# Edits to an antibody Fv against a YokE-like PH domain

The binder covers a surface made mostly of strands on a YokE-like PH domain-containing protein from unclassified Candidatus Saccharibacteria. Charged side chains lie among small hydrophobic patches, bordered by a lysine-rich loop and helical segments.

Target sequence: MFNLFKKKEKLPLCASGEYNGTYNPIKDSVLSAELLFDHDSVTFLFDKGVKKDVIRRFDWSEVEGFDFNSKKEDKTVVFRTILYLKDGQITLVKPIEESNVQYGIITTLEPHYKKIRQFVAGKLNSESSK

Starting design: VH: EVQLEESGGGLVTPGGSLRLSCAASGYTISNSGMSWVRQTPEKRLEWVAFISGDGSEKSYPDTVKGRFTISRDDAKNTLYLQMSSLQSEDTAMYYCTRKDFSSPDYWGRGTTLTVSS VL: QAVVTQESALTTSPGETVTLTCRSSTGAVTYLNSANWVQEKPDHLFTGLIGANNNRMAGVPVRFSGSLIGGKAALTITGAQTEDEAIYFCALQLNEQIVFGGGTKLTVL

The two are predicted to dock like this:
């Protein structure tokens, strides 16, 4: 039902950013990471520059939500992406220089991340129907 | 305004050495992966080097491995490419790029390296 | 050695939709190959357009979109404009290397 009322999005949709959480084995460093939102799963990976290392695939039954926000911290604006899971969350961070906030956040990031949020909401509605 | 500015190119004889620099302004390169890409006289693009955001991972194609070293100085907001044992096939315009988490989004204007006797 | 293949040239007209493709010799292009699209204009002005996950780079017009279609990466320009006349390169992560295609010369008449 829900999918019949929405435009089909080209998949996968990607959220990316810096990650420094429990999946990172390296102390005092951050990793470039991605979340790929697809028909049947959400894939969490590290981008090593010339290859991507898949760390986990989450079934949609494990996902509780997706959101994003931004907050000014000193001379930067920190854009945050949060994947909510039954057993925790994954947060990705993009620091954006304050002079580039309008250009970086409004023109490129927000429209894309709103699509991801809508896609996740649709998947979660389908899961609750099961 | 984001700018990447390459410098240090020039004319070198075969077997010589040269260091390229890439100064960034308007953005910090901290925690961003960075690359060097070259365009040959035949207009082909070739990836030359990659360094991860924290500097812990460096990668090169076989054609330059062992001869080129990428490095970064985040305090100076600068990327480097140290080149040695230069050959005529290394003649190209060299560009640095900043990777925005999934793809290069900023390219410099390039610096020319000519390897000729 | 992995090879990335693009159309050598395509011609379109203002207002038309055109799709450029990017093929790998190693097999179907997947999202893990991280396809990237770069525009070259005179004089050696390179601009990143699209990231692997359909991420449009800052300042890139909405008429540019990326996708995976039929085992290839694709760049679609919806409503081409005369200023889109340029050379378009794709790059793929293949076998732990970054491999560029030969570029597509797009002419807009």
């Amino acid at each position: 039902m829900f999918n019949l009322f929405k435009k089909k999005e080209k998949l996968p949709l990607c959220a990316s950013g810096e990650y420094n959480g429990t999946y990172n084995p390296i102390k005092d460093s951050v990793l470039s990471a991605e979340l790929l939102f697809d028909h049947d799963s959400v894939t969490f990976l590290f981008d090593k520059g010339v290859k991507k290392d898949v760390i986990r695939r989450f079934d949609w039954s494990e996902v509780e939500g997706f959101d994003f926000n931004s907050k000014k911290e000193d001379k930067t604006v920190v854009f945050r992406t949060i994947l909510y899971l039954k057993d925790g969350q994954i947060t990705l961070v993009k620091p954006i220089e304050e002079s580039n906030v309008q250009y970086g956040i409004i023109t490129t990031l927000e429209p894309h991340y709103k699509k991801i949020r809508q896609f996740v909401a649709g998947k979660l509605n389908s899961e609750s129907s099961k | 305004e984001v700018q990447l500015e390459e410098s240090g190119g020039g004319l070198v004889t075969p077997g010589g050495s040269l260091r390229l620099s890439c100064a960034a302004s308007g953005y910090t390169i901290s925690n961003s992966g960075m690359s060097w890409v070259r365009q040959t006289p035949e207009k082909r693009l070739e990836w030359v080097a990659f360094i991860s955001g924290d500097g812990s991972e460096k990668s090169y194609p076989d054609t330059v491995k062992g001869r080129f070293t990428i490095s970064r100085d985040d305090a100076k907001n600068t990327l480097y490419l140290q080149m040695s044992s230069l050959q005529s096939e290394d003649t190209a315009m060299y560009y640095c790029t900043r990777k925005d988490f999934s793809s290069p989004d900023y390219w410099g204007r390039g610096t020319t390296l000519t390897v000729s006797s | 050695q992995a090879v990335v293949t693009q159309e050598s040239a395509l011609t379109t007209s203002p207002g038309e939709t055109v799709t450029l493709t990017c093929r790998s010799s190693t097999g179907a292009v997947t999202y893990l190959n991280s396809a990237n699209w770069v525009q070259e204009k005179p004089d050696h002005l390179f601009t990143g357009l699209i990231g692997a996950n359909n991420n449009r780079m800052a300042g890139v017009p909405v008429r540019f979109s990326g996708s995976l279609i039929g085992g290839k990466a694709a760049l679609t320009i919806t409503g081409a404009q005369t200023e889109d006349e340029a050379i378009y390169f794709c790059a793929l992560q293949l076998n732990e290397q970054i491999v560029f295609g030969g570029g597509t010369k797009l002419t807009v008449l």

All structures and effects on binding are computed, so they are plausible estimates rather than measurements. Numbering runs sequentially along each chain, without an antibody scheme. Binder residues are marked heavy or light; all others belong to the target.

## Heavy Y27L, S30R, F101Y; light N54T

Initially, heavy Tyr27 rests against Glu97, heavy Ser30 has no stable contact, and heavy Phe101 covers Ser16, Gly17, Glu18 and Lys94. Light Asn54 grazes Pro12 and His112. Carrying these edits, the binder forms a stronger predicted interaction than the starting design, and all four are kept.

Heavy Tyr101 hydrogen-bonds to Glu18, makes a backbone hydrogen bond with Ser16 and reaches Pro95, while the other new residues touch little. Its hydroxyl plausibly suits this polar patch, although no edit is isolated.

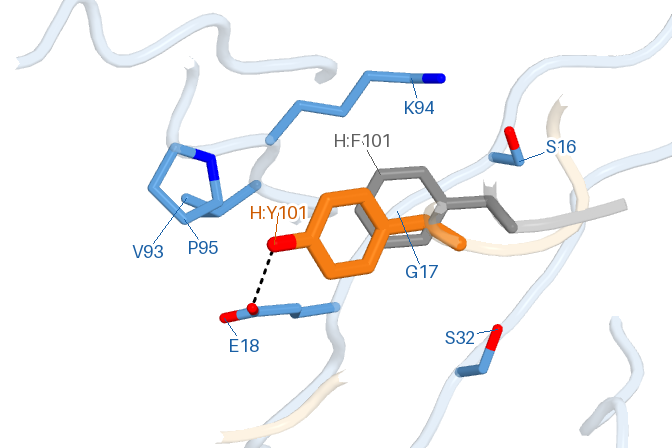
Heavy F101Y beside Ser16, Glu18 and Lys94, with the old side chain gray, the new one orange and target residues blue. Dashes in these pictures mark polar contacts in a single prediction; only those that persist from model to model count as bonds in the text.

## Heavy T28S, D54L, R98F; light N55Y

Heavy Thr28 makes a backbone hydrogen bond with Glu97, which heavy Arg98 brushes. Heavy Asp54 hydrogen-bonds to Ser29, and light Asn55 meets Cys14. The mutant is predicted to associate far less readily than the best design so far. No reliable pose emerges, leaving the cause unresolved.

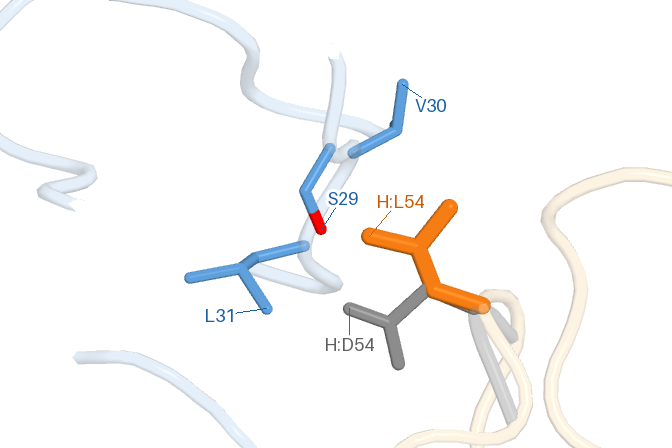
Heavy D54L overlaid on the earlier pose, near Ser29 and Val30.

## Heavy L27I, S59G, Y101F; light Y31F

Heavy Leu27 grazes Glu97, heavy Ser59 touches Val50, and heavy Tyr101 bonds to Glu18. Light Tyr31 lies against Pro12, Leu36 and Leu45 and hydrogen-bonds to Arg57. The expectation is that these edits greatly weaken binding. The binder cannot be placed confidently; removing both tyrosine hydroxyls may contribute.

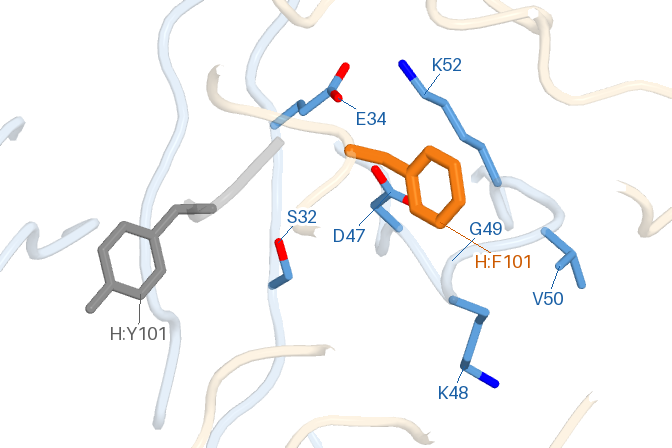
Heavy Y101F overlaid on the earlier pose, with Ser32, Glu34 and Asp47.

## Heavy K99Q; light N53T

Heavy Lys99 forms a salt bridge with Asp47, whereas light Asn53 has no steady partner. Applied to this binder, the pair is predicted to be roughly neutral for binding and is not kept.

Neither new residue holds a contact. The salt bridge appears dispensable, though gains elsewhere with Lys51 and Lys52 may compensate.

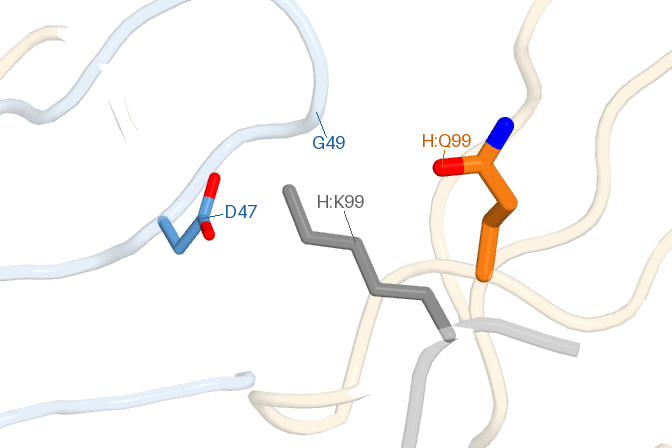
Heavy K99Q near Asp47 and Gly49.

## Heavy D54I, Y101F; light Y31F, Q93S

Hydrogen bonds link heavy Asp54 to Ser29, heavy Tyr101 to Glu18, light Tyr31 to Arg57, and light Gln93 to Asp47 and the Gly49 backbone. With these edits, the modelled interaction is far weaker than that of the best design so far. The pose is uncertain, but losing several polar partners together is plausibly costly.

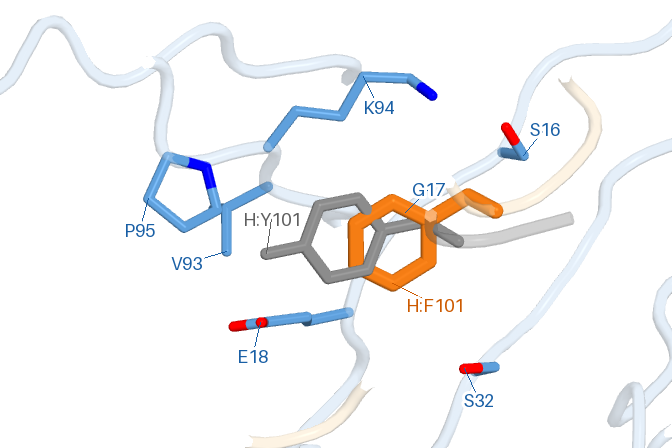
Heavy Y101F beside Ser16, Glu18 and Lys94.

## Heavy R98H; light Y31F, N55D, R56N

Heavy Arg98 skims Glu97, and light Arg56 skims Thr108 and Leu109. Light Asn55 touches Cys14, while light Tyr31 supplements its packing with bonds to Lys52 and Arg57. This mutant is computed to associate much less readily than the best design so far.

Light Phe31 keeps Pro12 and Leu36 but loses Leu45 and both bonds, and heavy Ser102 loses its bond to Glu34. These losses may outweigh the new links from light Asp55, a salt bridge to Lys94 and a hydrogen bond to Ser16.

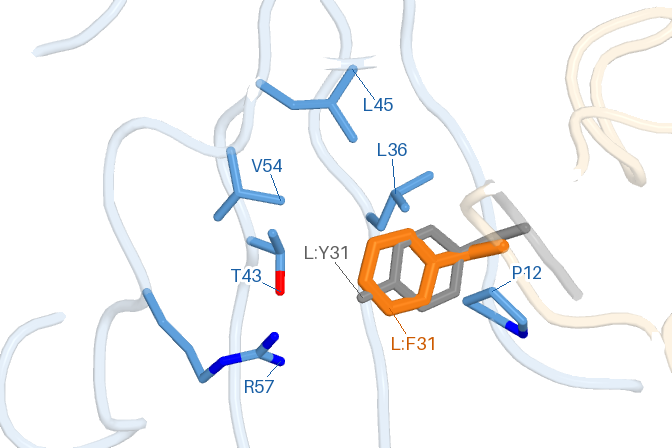
Light Y31F among Pro12, Leu36, Leu45 and Arg57.

## Heavy N31H; light S34Q, E96I, Q97T

Heavy Asn31 contacts Glu18 and Val30. Light Ser34 hydrogen-bonds to Lys52, light Glu96 pairs with Lys51, and light Gln97 grazes Val50. These edits are expected to weaken binding sharply. No dependable pose results; lost charge pairing or crowding beside the lysines could be responsible.

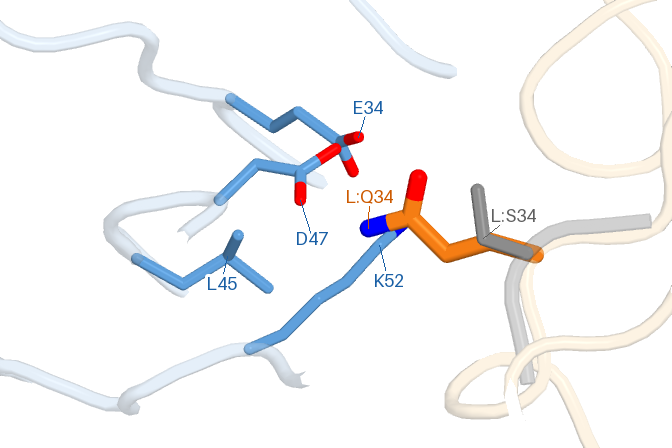
Light S34Q overlaid on the earlier pose, near Glu34, Asp47 and Lys52.

## Heavy D54H; light N55Q, Q93F

Heavy Asp54 bonds to Ser29, light Asn55 touches Cys14, and light Gln93 engages Asp47, Gly49 and Val50. Applied together, the edits are predicted to benefit binding, and the mutant becomes the best design so far.

Light Phe93 lies along Asp47 and Gly49 through Lys52, heavy His54 meets Ile26, and light Gln55 only brushes Cys14. Broad aromatic packing on the loop may repay the lost hydrogen bonds, though the credit cannot be divided.

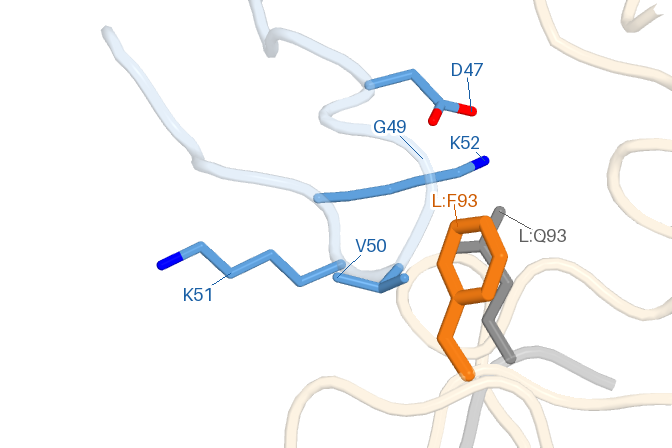
Light Q93F beside Asp47 and Gly49 through Lys52.

## Heavy N31D, S59R, R98K; light Y31R

Heavy Asn31 touches Val30, heavy Ser59 touches Val50, and heavy Arg98 now forms a salt bridge with Glu97. Light Tyr31 rests on Leu36 and Leu45. Carrying these edits, the binder has a far weaker predicted interaction than the best design so far. Its placement is unresolved, but new charges beside hydrophobic residues are a possible cause.

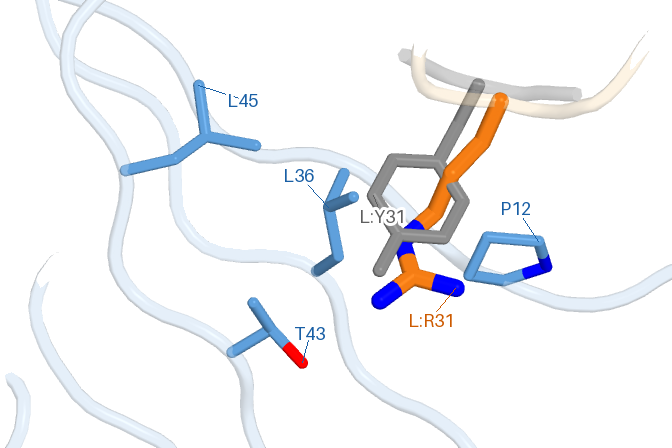
Light Y31R overlaid on the earlier pose, near Pro12, Leu36 and Leu45.

## Light Y31N, I98L

Light Tyr31 covers Leu36 and Leu45, and light Ile98 sits against Val50. The mutant is predicted to associate far less readily than the best design so far. With no trustworthy pose, disturbed packing at either site remains conjecture.

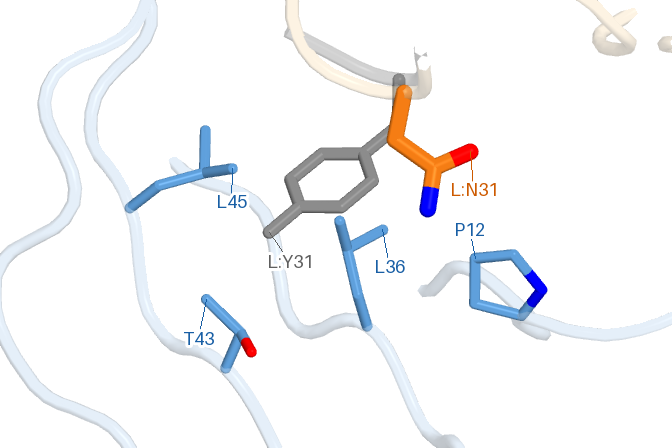
Light Y31N overlaid on the earlier pose, near Pro12, Leu36 and Leu45.

## Heavy P104M; light Y31N

Heavy Pro104 has no stable target contact, and light Tyr31 lies on Leu36 and Leu45. The expectation is that this pair strengthens binding, and both edits are carried forward.

The pose shifts. Light Asn31 touches Pro12 and Leu36 and hydrogen-bonds to Asp38. Heavy Thr28 gains bonds to Ser99 and Asn100, and heavy Asn31 to Glu97, while heavy His54 leaves Ile26. Heavy Met104 makes no steady contact. Because the preceding mutant also carries light Y31N, context evidently matters: heavy P104M may help indirectly, light I98L may hurt, or both.

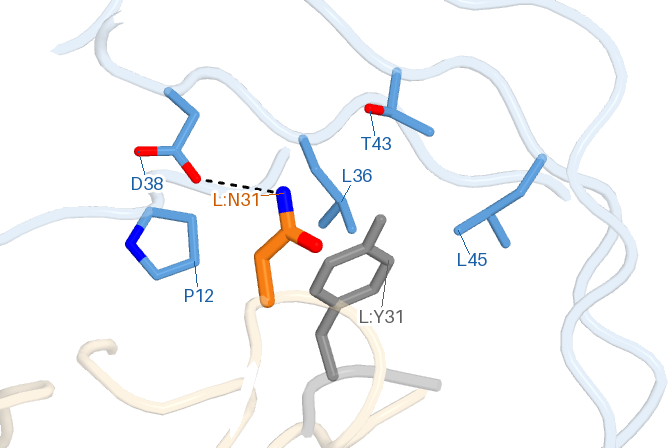
Light Y31N beside Pro12, Leu36 and Asp38.

## Heavy T28K, E57D, Y101F

Heavy Thr28 bonds to Ser99 and Asn100, heavy Glu57 rests against Lys48, and heavy Tyr101 bonds to Glu18. Applied to this binder, the edits are predicted to be detrimental to binding.

Heavy Phe101 preserves the ring packing but loses Glu18, heavy Lys28 loses Ser99, and the shorter heavy Asp57 scarcely reaches Lys48. Heavy Asn31 also loses its bond to Glu97. The thinner hydrogen-bond network probably explains the decline.

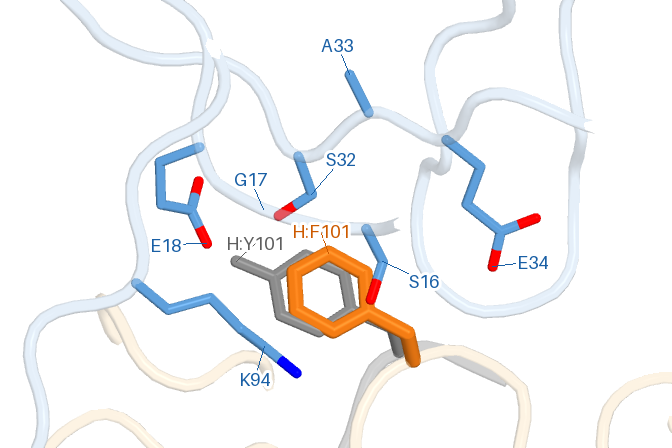
Heavy Y101F among Ser16, Glu18, Ser32 and Lys94.

## Heavy G26K, L27P, S32G

Heavy Gly26 grazes Ser99 and Asn100, heavy Leu27 grazes Asn100, and heavy Ser32 lacks a steady partner. With these edits, the computed interaction is far weaker than that of the best design so far. No reliable pose is found, and the sparse original contacts explain little. Changes involving glycine and proline may reshape CDR-H1.

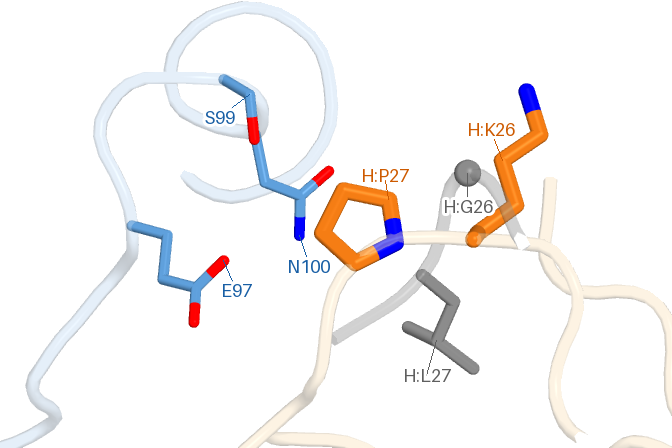
Heavy G26K and L27P near Glu97, Ser99 and Asn100.

## Heavy L27Y, Y101F; light Q55I

Heavy Leu27 brushes Asn100, heavy Tyr101 bonds to Glu18, and light Gln55 now contacts His112. The mutant is expected to associate much less readily than the best design so far. Its pose is uncertain, so loss of the Glu18 bond is only one candidate explanation.

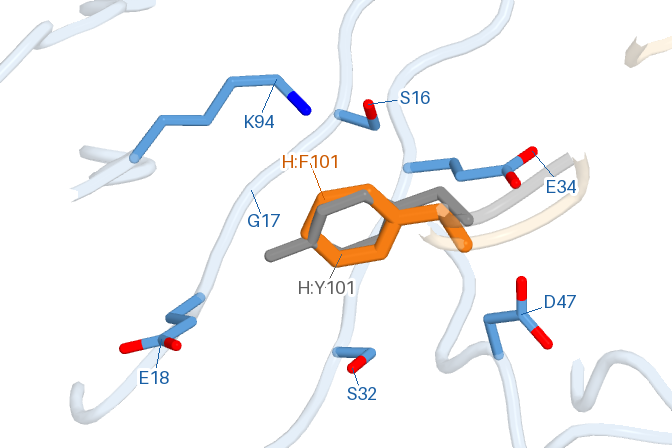
Heavy Y101F with Ser16, Glu18, Glu34 and Lys94.

## Heavy L27A, S32G, Y101N

Heavy Leu27 skims Asn100, and heavy Ser32 has no lasting contact. Heavy Tyr101 covers Ser16, Gly17, Ser32 and Lys94 while bonding to Glu18. These edits are predicted to weaken binding greatly. The complex cannot be modelled confidently, but asparagine probably lacks the reach and surface to replace the ring.

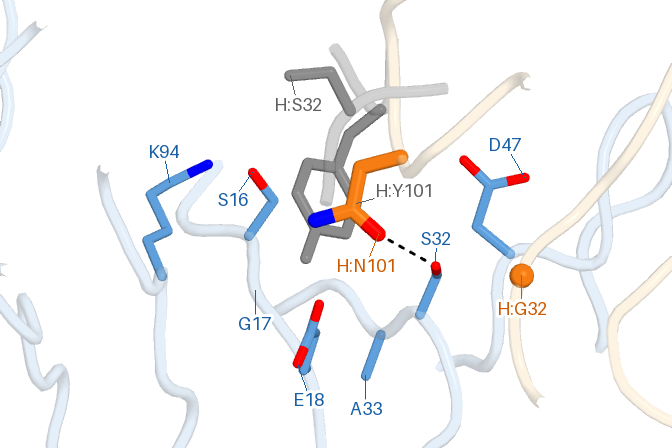
Heavy Y101N and S32G near target Ser16, Glu18, Ser32 and Lys94.

## The resulting design

The best design overall carries heavy Y27L, S30R, D54H, F101Y and P104M with light Y31N, N54T, N55Q and Q93F. Its predicted binding is far better than that of the starting design, and its modelled interface is moderately confident.

Final design: VH: EVQLEESGGGLVTPGGSLRLSCAASGLTIRNSGMSWVRQTPEKRLEWVAFISGHGSEKSYPDTVKGRFTISRDDAKNTLYLQMSSLQSEDTAMYYCTRKDYSSMDYWGRGTTLTVSS VL: QAVVTQESALTTSPGETVTLTCRSSTGAVTNLNSANWVQEKPDHLFTGLIGANTQRMAGVPVRFSGSLIGGKAALTITGAQTEDEAIYFCALFLNEQIVFGGGTKLTVL

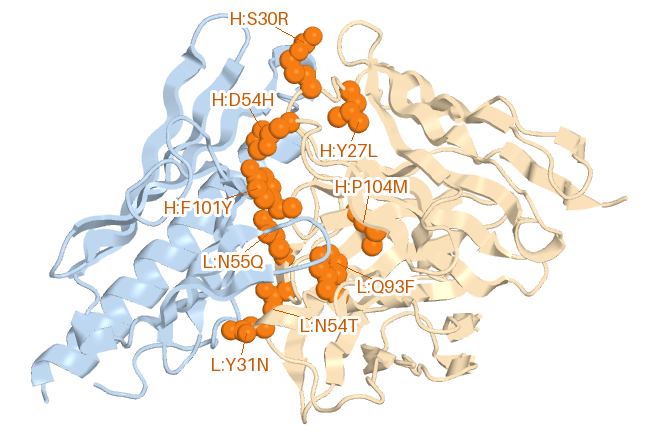
The final complex, with the target pale blue, the binder pale orange and side chains that differ from the start as orange spheres.

## What the target wants from a binder

The predictions favor tyrosine at heavy 101, with its ring on the strands and a hydrogen bond to Glu18. Alongside it, heavy Asp100 pairs with Lys94, and heavy Ser102 bonds to Glu34 and Lys52. Small polar residues at heavy 28 and 31 suit Glu97, Ser99 and Asn100.

Around Val50 and its neighboring lysines, the predictions favor hydrophobic packing from heavy Trp47, heavy Phe50, light Phe93 and light Ile98, plus an acid at light 96 for Lys51. Light 31 appears to suit an uncharged side chain that both packs and hydrogen-bonds: tyrosine, or asparagine in the shifted pose accompanying heavy Met104.

Edits to avoid include replacing heavy Tyr101 with phenylalanine or asparagine, placing phenylalanine or arginine at light 31, and introducing proline or glycine into CDR-H1. Each occurs only alongside other edits, so these cautions are inferences from the combinations tried.